# Mutating a nanobody against a Nitrososphaera AsnC-family regulator

Target, an AsnC-family transcriptional regulator from Nitrososphaera, or possibly one domain of it: MIIVRKVIVLVNTSLGTDGHVAEELRKIEGVKEVYKVRGVYDILVKIEAPDPDKVKEIISSKLRKIDDIRSTITMVVTNDGISALA

Starting nanobody, numbered sequentially rather than by an antibody scheme: QVQLVESGGGLVRTGGSLRLSCAASGSTSDILMTKWYRQAPGLQREWIATIFIGGLTVYASSVEGRFTGSRENEETVYLYLNNLEPEDTAVYYCEVYDMRTRESYWGQGTQVTVSS

The predicted pose of the binder on its target:
Amino acid sequence: MIIVRKVIVLVNTSLGTDGHVAEELRKIEGVKEVYKVRGVYDILVKIEAPDPDKVKEIISSKLRKIDDIRSTITMVVTNDGISALA
Amino acid sequence: QVQLVESGGGLVRTGGSLRLSCAASGSTSDILMTKWYRQAPGLQREWIATIFIGGLTVYASSVEGRFTGSRENEETVYLYLNNLEPEDTAVYYCEVYDMRTRESYWGQGTQVTVSS
């Protein structure tokens, strides 16, 4: 049985780059939804993967390699809610 | 300060549908997400959905496929409850968390009662 892991990544980008970063994010396997937003963050990203190790790989090896990402916070979705990754 | 009002609850038969709303007022400019919970008598409060600014929504597995969240605007979200069963009977609450101030605000709840 494959357990799908769902995370939400909150992304801040360099000024004026959110459109480009959103396009790059959409190219990543496992990225299911990308929203440009206003507020304390610039982009919200929903990632789904078969297991936690794949989620970590997507974030560390692909998402964080995008040059104009200044910071991220990863929130894990479980049946009990949503919380920041420890 | 943020104030929340849930509405849209009521009595509905099994298989029926309801639309709940959560309306925020006050200092709402930095609300990142609105969460929906429910609590049946004698049970622990259960998270059911989170609706982010921008409209992205995530669900607990217990309601995925039957409940749909949507965002009207920065202050108002809806929760569509479909194919309701008696086990969905509960008081439904919304919570907002303001990321800038790190404060949570809760509504007083709206009762949903599903009859057989």

The site lay across the target's strands, where Ile8, Leu10, Tyr35, Leu44, Met75, Val77 and Ile82 offered a largely hydrophobic surface, flanked by loops at Val37–Tyr41 and Asn79–Asp80. The binder's CDR2 residues Phe52, Ile53, Leu56 and Val58 lay against this face, with CDR1 Met33 on target Met75. From the framework, Trp47 packed against target Asn79–Gly81, Ser61 hydrogen-bonded to target Asn79, and Glu64 formed a salt bridge with target Lys6.

All structures and binding effects here were computed, not measured, and may be mistaken. Each design was made by mutating the baseline, the best binder up to that point.

## Leucine 32 to asparagine and glycine 54 to glutamate

For the binder carrying Asn32 and Glu54, predicted association was disfavored relative to the baseline. Leu32 in CDR1 had grazed target Leu10 and Leu44, and Gly54 in CDR2 had grazed target Tyr35 and Val37. The variant could not be placed reliably. Both mutations put polar groups beside hydrophobic surface, so either could have been responsible.

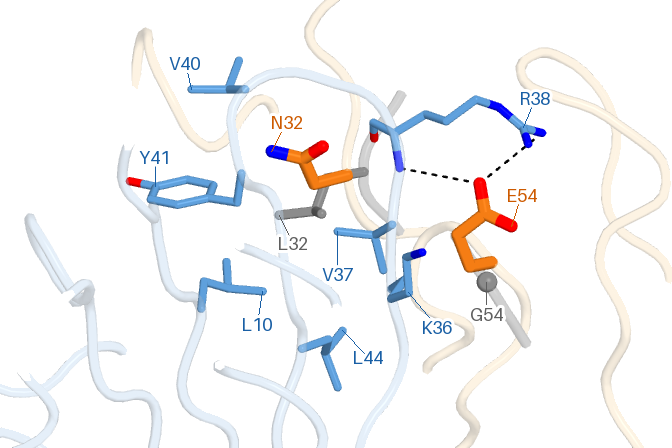
Binder Asn32 and Glu54 near target Leu10, Val37 and Leu44, with old side chains gray, new ones orange and target residues blue. In every panel, a dashed line is a polar contact in that particular model; only those that persist from model to model count as bonds in the text.

## Leucine 56 to proline and valine 58 to leucine

The Pro56 and Leu58 variant, by prediction, may well bind less tightly than the baseline. Leu56 had rested on target Ile8 and Tyr35, and Val58 on target Ile8 and Val77, but no dependable pose emerged after mutation. Proline restricts the backbone and leucine needs more room than valine; either might have disturbed CDR2.

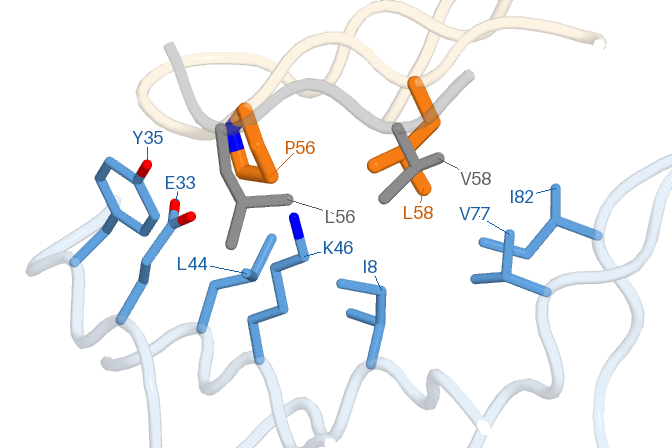
Binder Pro56 and Leu58 with target Ile8, Tyr35 and Val77.

## Phenylalanine 52 to tyrosine and leucine 56 to isoleucine

The binder bearing Tyr52 and Ile56 was predicted to underperform the baseline, and its placement was uncertain. Phe52 had sat against target Ile8, Leu44 and Ile82, an unpromising environment for an added hydroxyl. Its effect could not be separated from that of reshaping Leu56 next to target Ile8 and Tyr35.

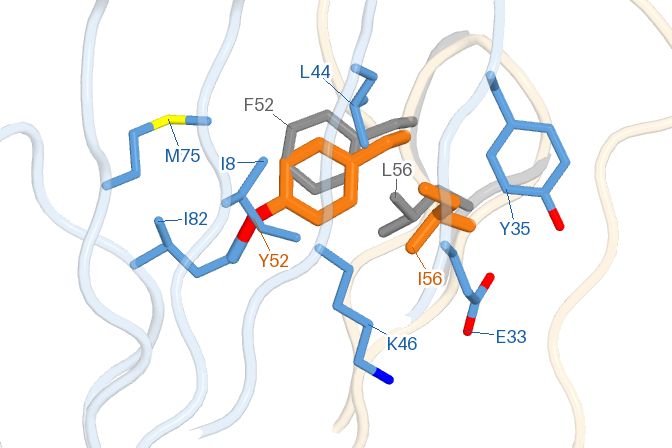
Binder Tyr52 and Ile56 with target Ile8, Tyr35, Leu44 and Ile82.

## Leucine 56 to arginine

With Arg56 as the only mutation, computed association was less favorable than for the baseline, and no convincing complex appeared. A long, charged side chain was presumably a poor substitute for leucine's compact fit against target Ile8 and Tyr35.

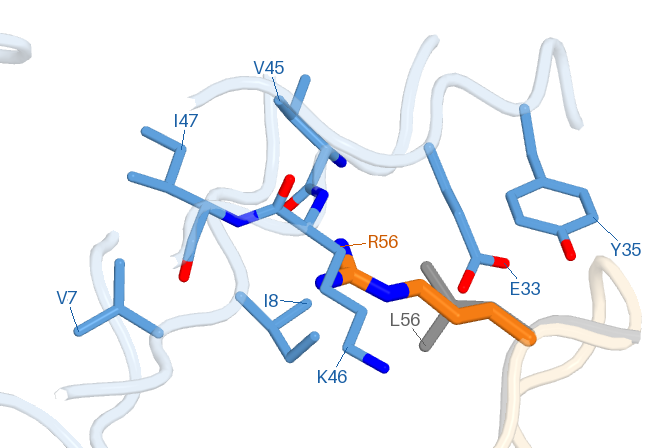
Binder Arg56, overlaid on the earlier design's pose, near target Ile8, Tyr35 and Lys46.

## Leucine 56 to valine and arginine 100 to glutamate

The modelling suggested that the Val56 and Glu100 variant may well bind more weakly than the baseline, and left its position unresolved. Valine might have fallen short of target Ile8 and Tyr35. However, the charge reversal in CDR3, where Arg100 had only brushed target Val40, could also have contributed.

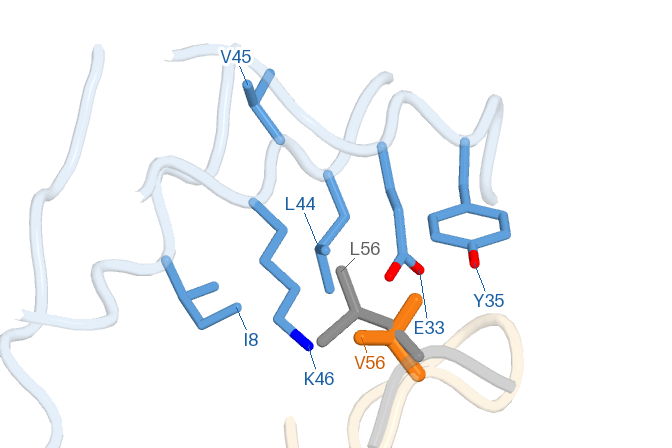
Binder Val56 with target Ile8, Tyr35 and Leu44.

## Leucine 32 to phenylalanine

The binder bearing Phe32 outperformed the baseline in the predictions. Where leucine had just reached target Leu10 and Leu44, the ring packed against both and against target Tyr41. The larger hydrophobic side chain apparently filled space that leucine had left open. This design became the baseline.

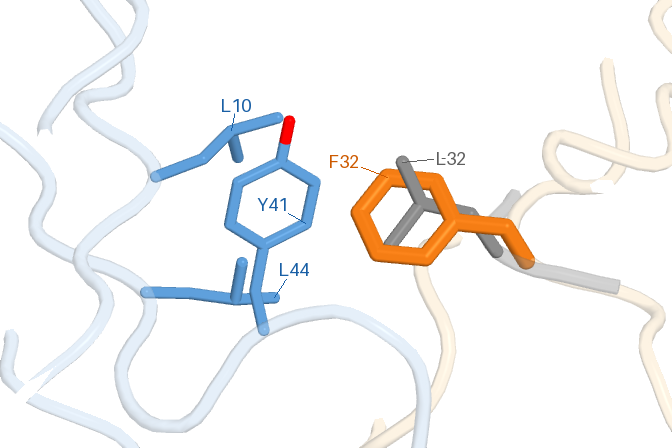
Binder Phe32 with target Leu10, Tyr41 and Leu44.

## Tyrosine 59 to histidine and methionine 99 to glutamine

For the binder carrying His59 and Gln99, predicted association was favored over the baseline. In CDR3, Gln99 kept methionine's packing on target Val40 and added a hydrogen bond to that residue's backbone. Binder Val58 also gained contact with target Ile82. CDR2 position 59 made no persistent target contact before or after, so glutamine's amide was the likelier explanation, though the mutations were not separated. Both were carried forward.

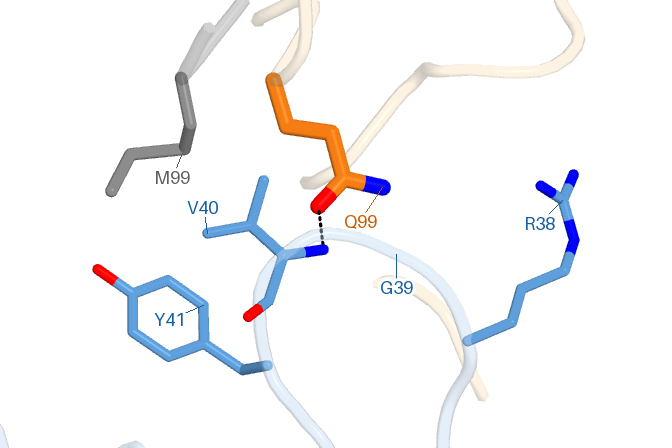
Binder Gln99 beside target Gly39, Val40 and Tyr41.

## Glycine 54 to glutamine and leucine 56 to phenylalanine

The Gln54 and Phe56 variant was expected to bind far less tightly than the baseline, and lacked a credible pose. Leu56 by then lay against target Ile8, Tyr35, Leu44 and Lys46, where a rigid ring might not fit. Glutamine also added bulk where glycine had skimmed target Tyr35 and Val37.

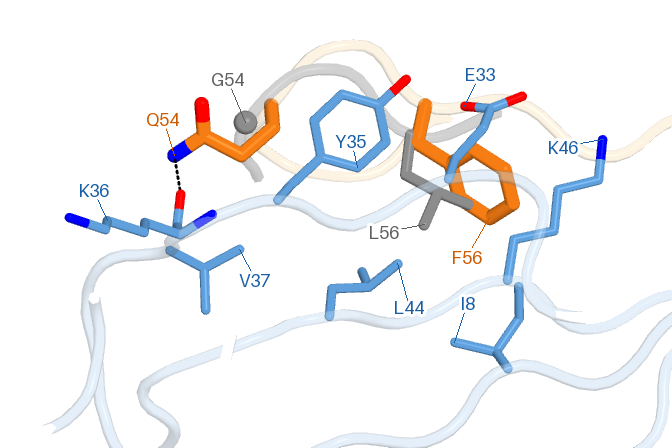
Binder Gln54 and Phe56 with target Ile8, Tyr35, Val37, Leu44 and Lys46.

## Glutamine 99 to asparagine

The binder bearing Asn99 fell below the baseline in the predictions. It lost the backbone hydrogen bond to target Val40 and scarcely reached that residue, while binder Val58 lost contact with target Ile82. Asparagine offers the same amide on a side chain one carbon shorter, which suggested that reach mattered.

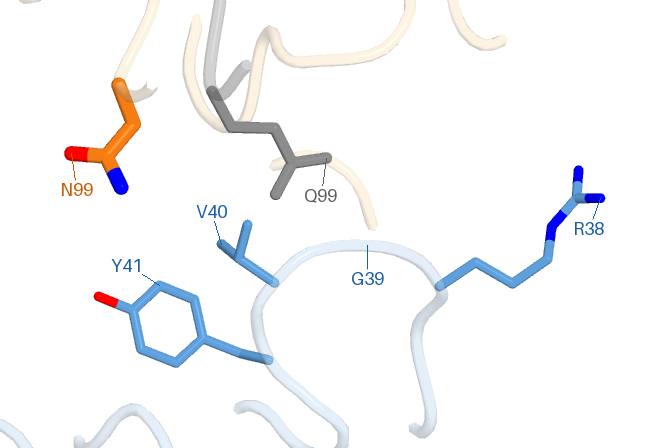
Binder Asn99 beside target Gly39 and Val40.

## Leucine 56 to isoleucine

With Ile56 alone, modelled association was strongly disfavored relative to the baseline. Isoleucine kept target Tyr35, Leu44 and Lys46 but exchanged Ile8 for Glu33, and binder Val58 again lost target Ile82. Moving the branch closer to the backbone seemed to trade hydrophobic packing for a charged neighbor, despite the unchanged size.

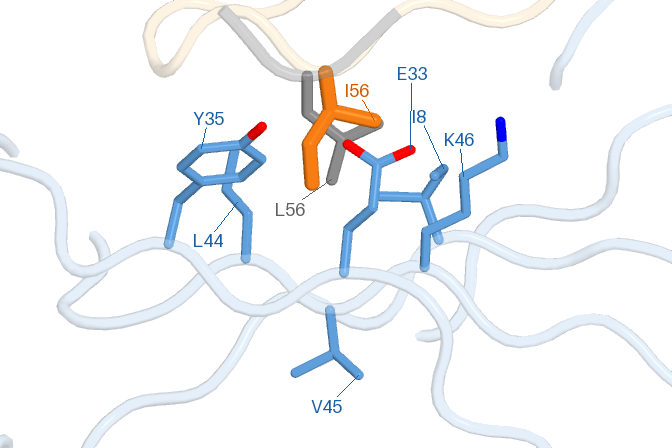
Binder Ile56 with target Ile8, Glu33, Tyr35, Leu44 and Lys46.

## Glycine 54 to serine and threonine 57 to phenylalanine

On the computed evidence, the Ser54 and Phe57 variant may well bind less tightly than the baseline. Serine packed on target Tyr35, which glycine had only grazed, but Phe57 in CDR2 found no lasting partner to replace threonine's light contact with target Lys46. Binder Ser61 gained a backbone hydrogen bond to target Asn79, while Glu64 lost its salt bridge to target Lys6. These mixed changes identified no single cause.

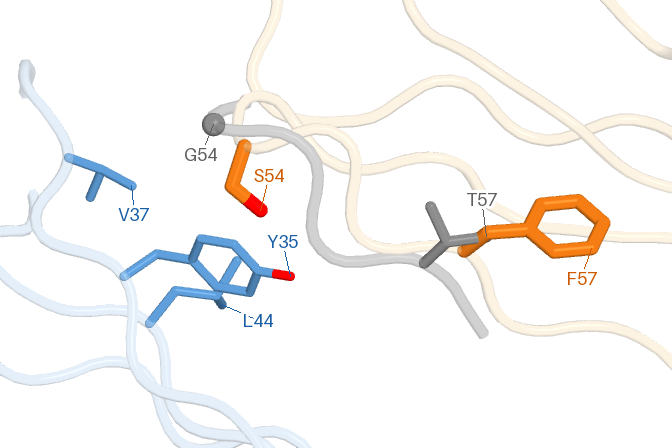
Binder Ser54 and Phe57 with target Tyr35, Val37 and Leu44.

## Aspartate 98 to threonine and arginine 100 to tyrosine

The binder bearing Thr98 and Tyr100 was predicted to outperform the baseline by a wide margin. Neither original CDR3 residue had touched the target consistently in the baseline, and Thr98 did not either. Tyr100, however, packed on target Gly39 and Val40, and binder Gln99 now reached Gly39 too. Glycine leaves backbone exposed for a flat ring to cover, which plausibly outweighed the loss of a salt bridge between binder Glu74 and target Arg38. Threonine's share remained unknown, and both mutations entered the baseline.

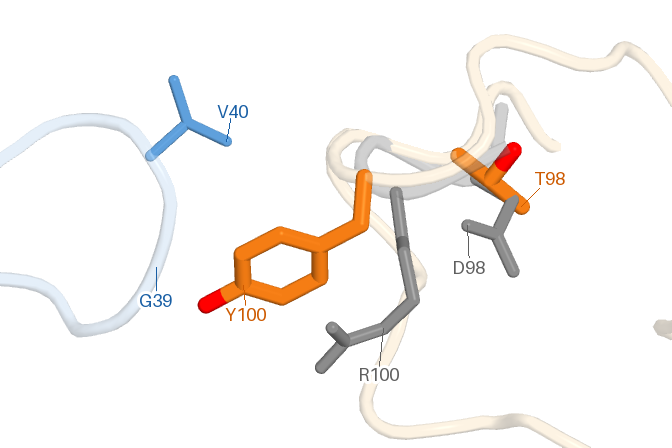
Binder Thr98 and Tyr100 with target Gly39 and Val40.

## Phenylalanine 32 to isoleucine and valine 58 to alanine

For the binder carrying Ile32 and Ala58, computed association was far less favorable than for the baseline, with no trustworthy pose. Phe32 had covered target Leu10, Tyr41 and Leu44, and Val58 had covered target Ile8, Val77 and Ile82. Shrinking both probably removed packing from two hydrophobic patches at once.

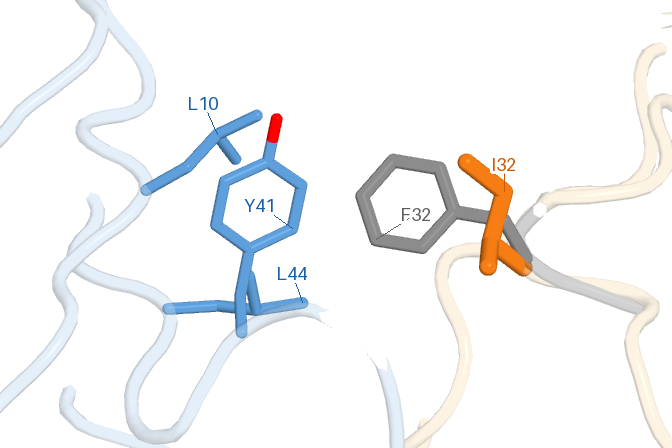
Binder Ile32, overlaid on the earlier design's pose, near target Leu10, Tyr41 and Leu44.

## Leucine 56 to tyrosine

Taken alone, Tyr56 was predicted to give much weaker binding than the baseline, and the binder found no well-defined position. As with the other replacements here, the likely difficulty was matching leucine's shape among target Ile8, Tyr35, Leu44 and Lys46.

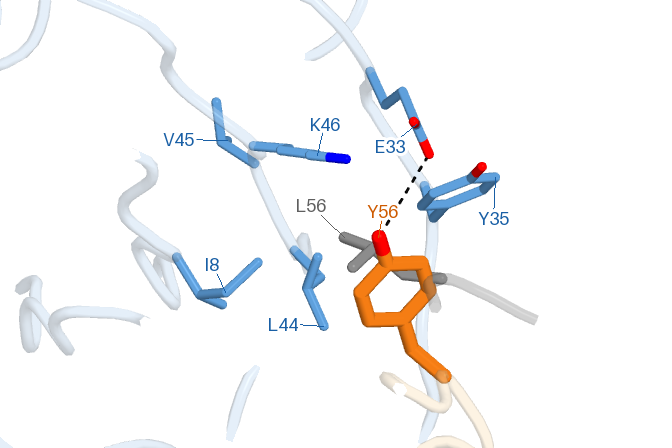
Binder Tyr56 with target Ile8, Tyr35, Leu44 and Lys46.

## Glutamine 99 to isoleucine

The binder bearing Ile99 greatly underperformed the baseline in the modelling. Isoleucine still packed on target Val40, but lost the hydrogen bond and the contact with target Gly39. Binder Tyr100 also left Gly39, and Thr57 lost a backbone hydrogen bond to target Lys46. Together with the methionine and asparagine results, this suggested that the position needed both length and a polar tip.

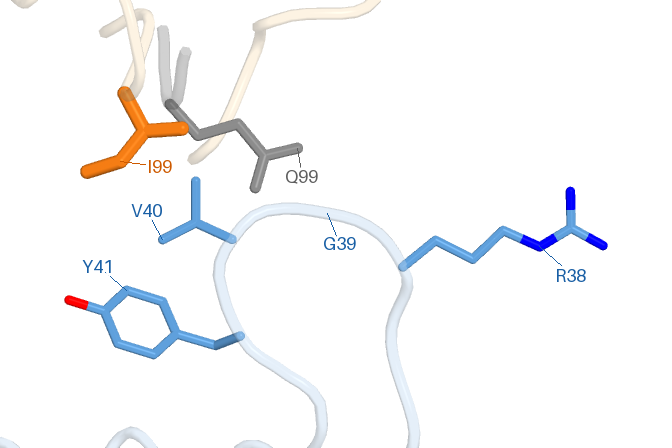
Binder Ile99 beside target Gly39 and Val40.

## Methionine 33 to leucine and phenylalanine 52 to methionine

With Leu33 and Met52, predicted association was on par with the baseline. Position 33 swapped a by then marginal contact with target Met75 for one with target Ile82. Met52 retained target Ile8 and Leu44, although both it and binder Val58 lost Ile82. Flexible methionine apparently supplied enough of the ring's hydrophobic packing, but the baseline was kept.

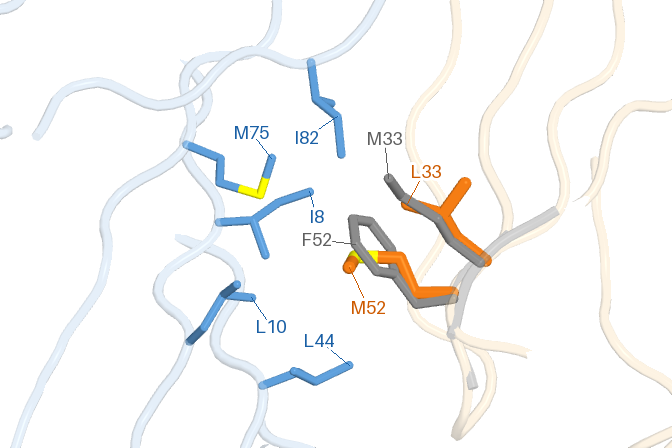
Binder Leu33 and Met52 with target Ile8, Leu44, Met75 and Ile82.

## The resulting nanobody and what the target wanted

The best design combined Phe32, His59, Thr98, Gln99 and Tyr100. Its interface was modelled with confidence, and its predicted binding was far better than that of the starting nanobody.

Final sequence: QVQLVESGGGLVRTGGSLRLSCAASGSTSDIFMTKWYRQAPGLQREWIATIFIGGLTVHASSVEGRFTGSRENEETVYLYLNNLEPEDTAVYYCEVYTQYTRESYWGQGTQVTVSS

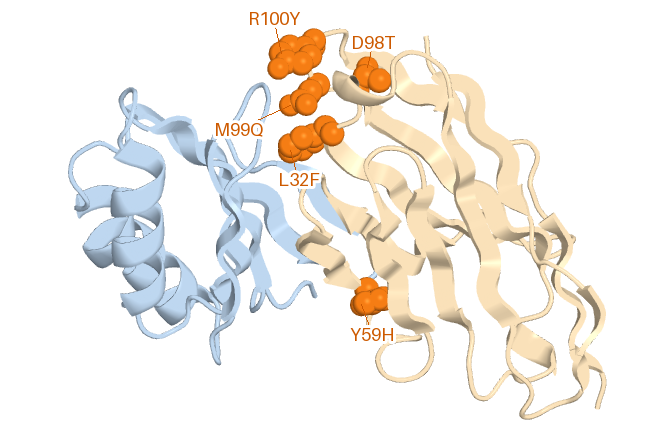
The final complex, with the target pale blue, the binder pale orange and side chains differing from the start as orange spheres.

The predictions favored hydrophobic coverage of the target's strands: a ring at binder position 32 against target Leu10, Tyr41 and Leu44, and Phe52, Leu56 and Val58 around target Ile8. Leucine appeared specifically suited to position 56, since every design replacing it fared worse, whereas methionine was tolerated at 52 alongside Leu33. At the target's Gly39–Val40 loop, they favored glutamine at 99, long enough to hydrogen-bond to the backbone, and a design with tyrosine beside it at 100.

Binder Trp47, Thr50 and Ile53 added packing, while Ser61, Glu64 and the Thr57 backbone supplied polar links to target Asn79, Lys6 and Lys46, respectively; none was tested alone. The predictions argued against charge, rings or altered branching at 56, and against a shorter or purely hydrophobic side chain at 99. More tentatively, because these changes came in pairs, they discouraged replacing Gly54, adding polarity at 32 or 52, and shrinking Phe32 or Val58.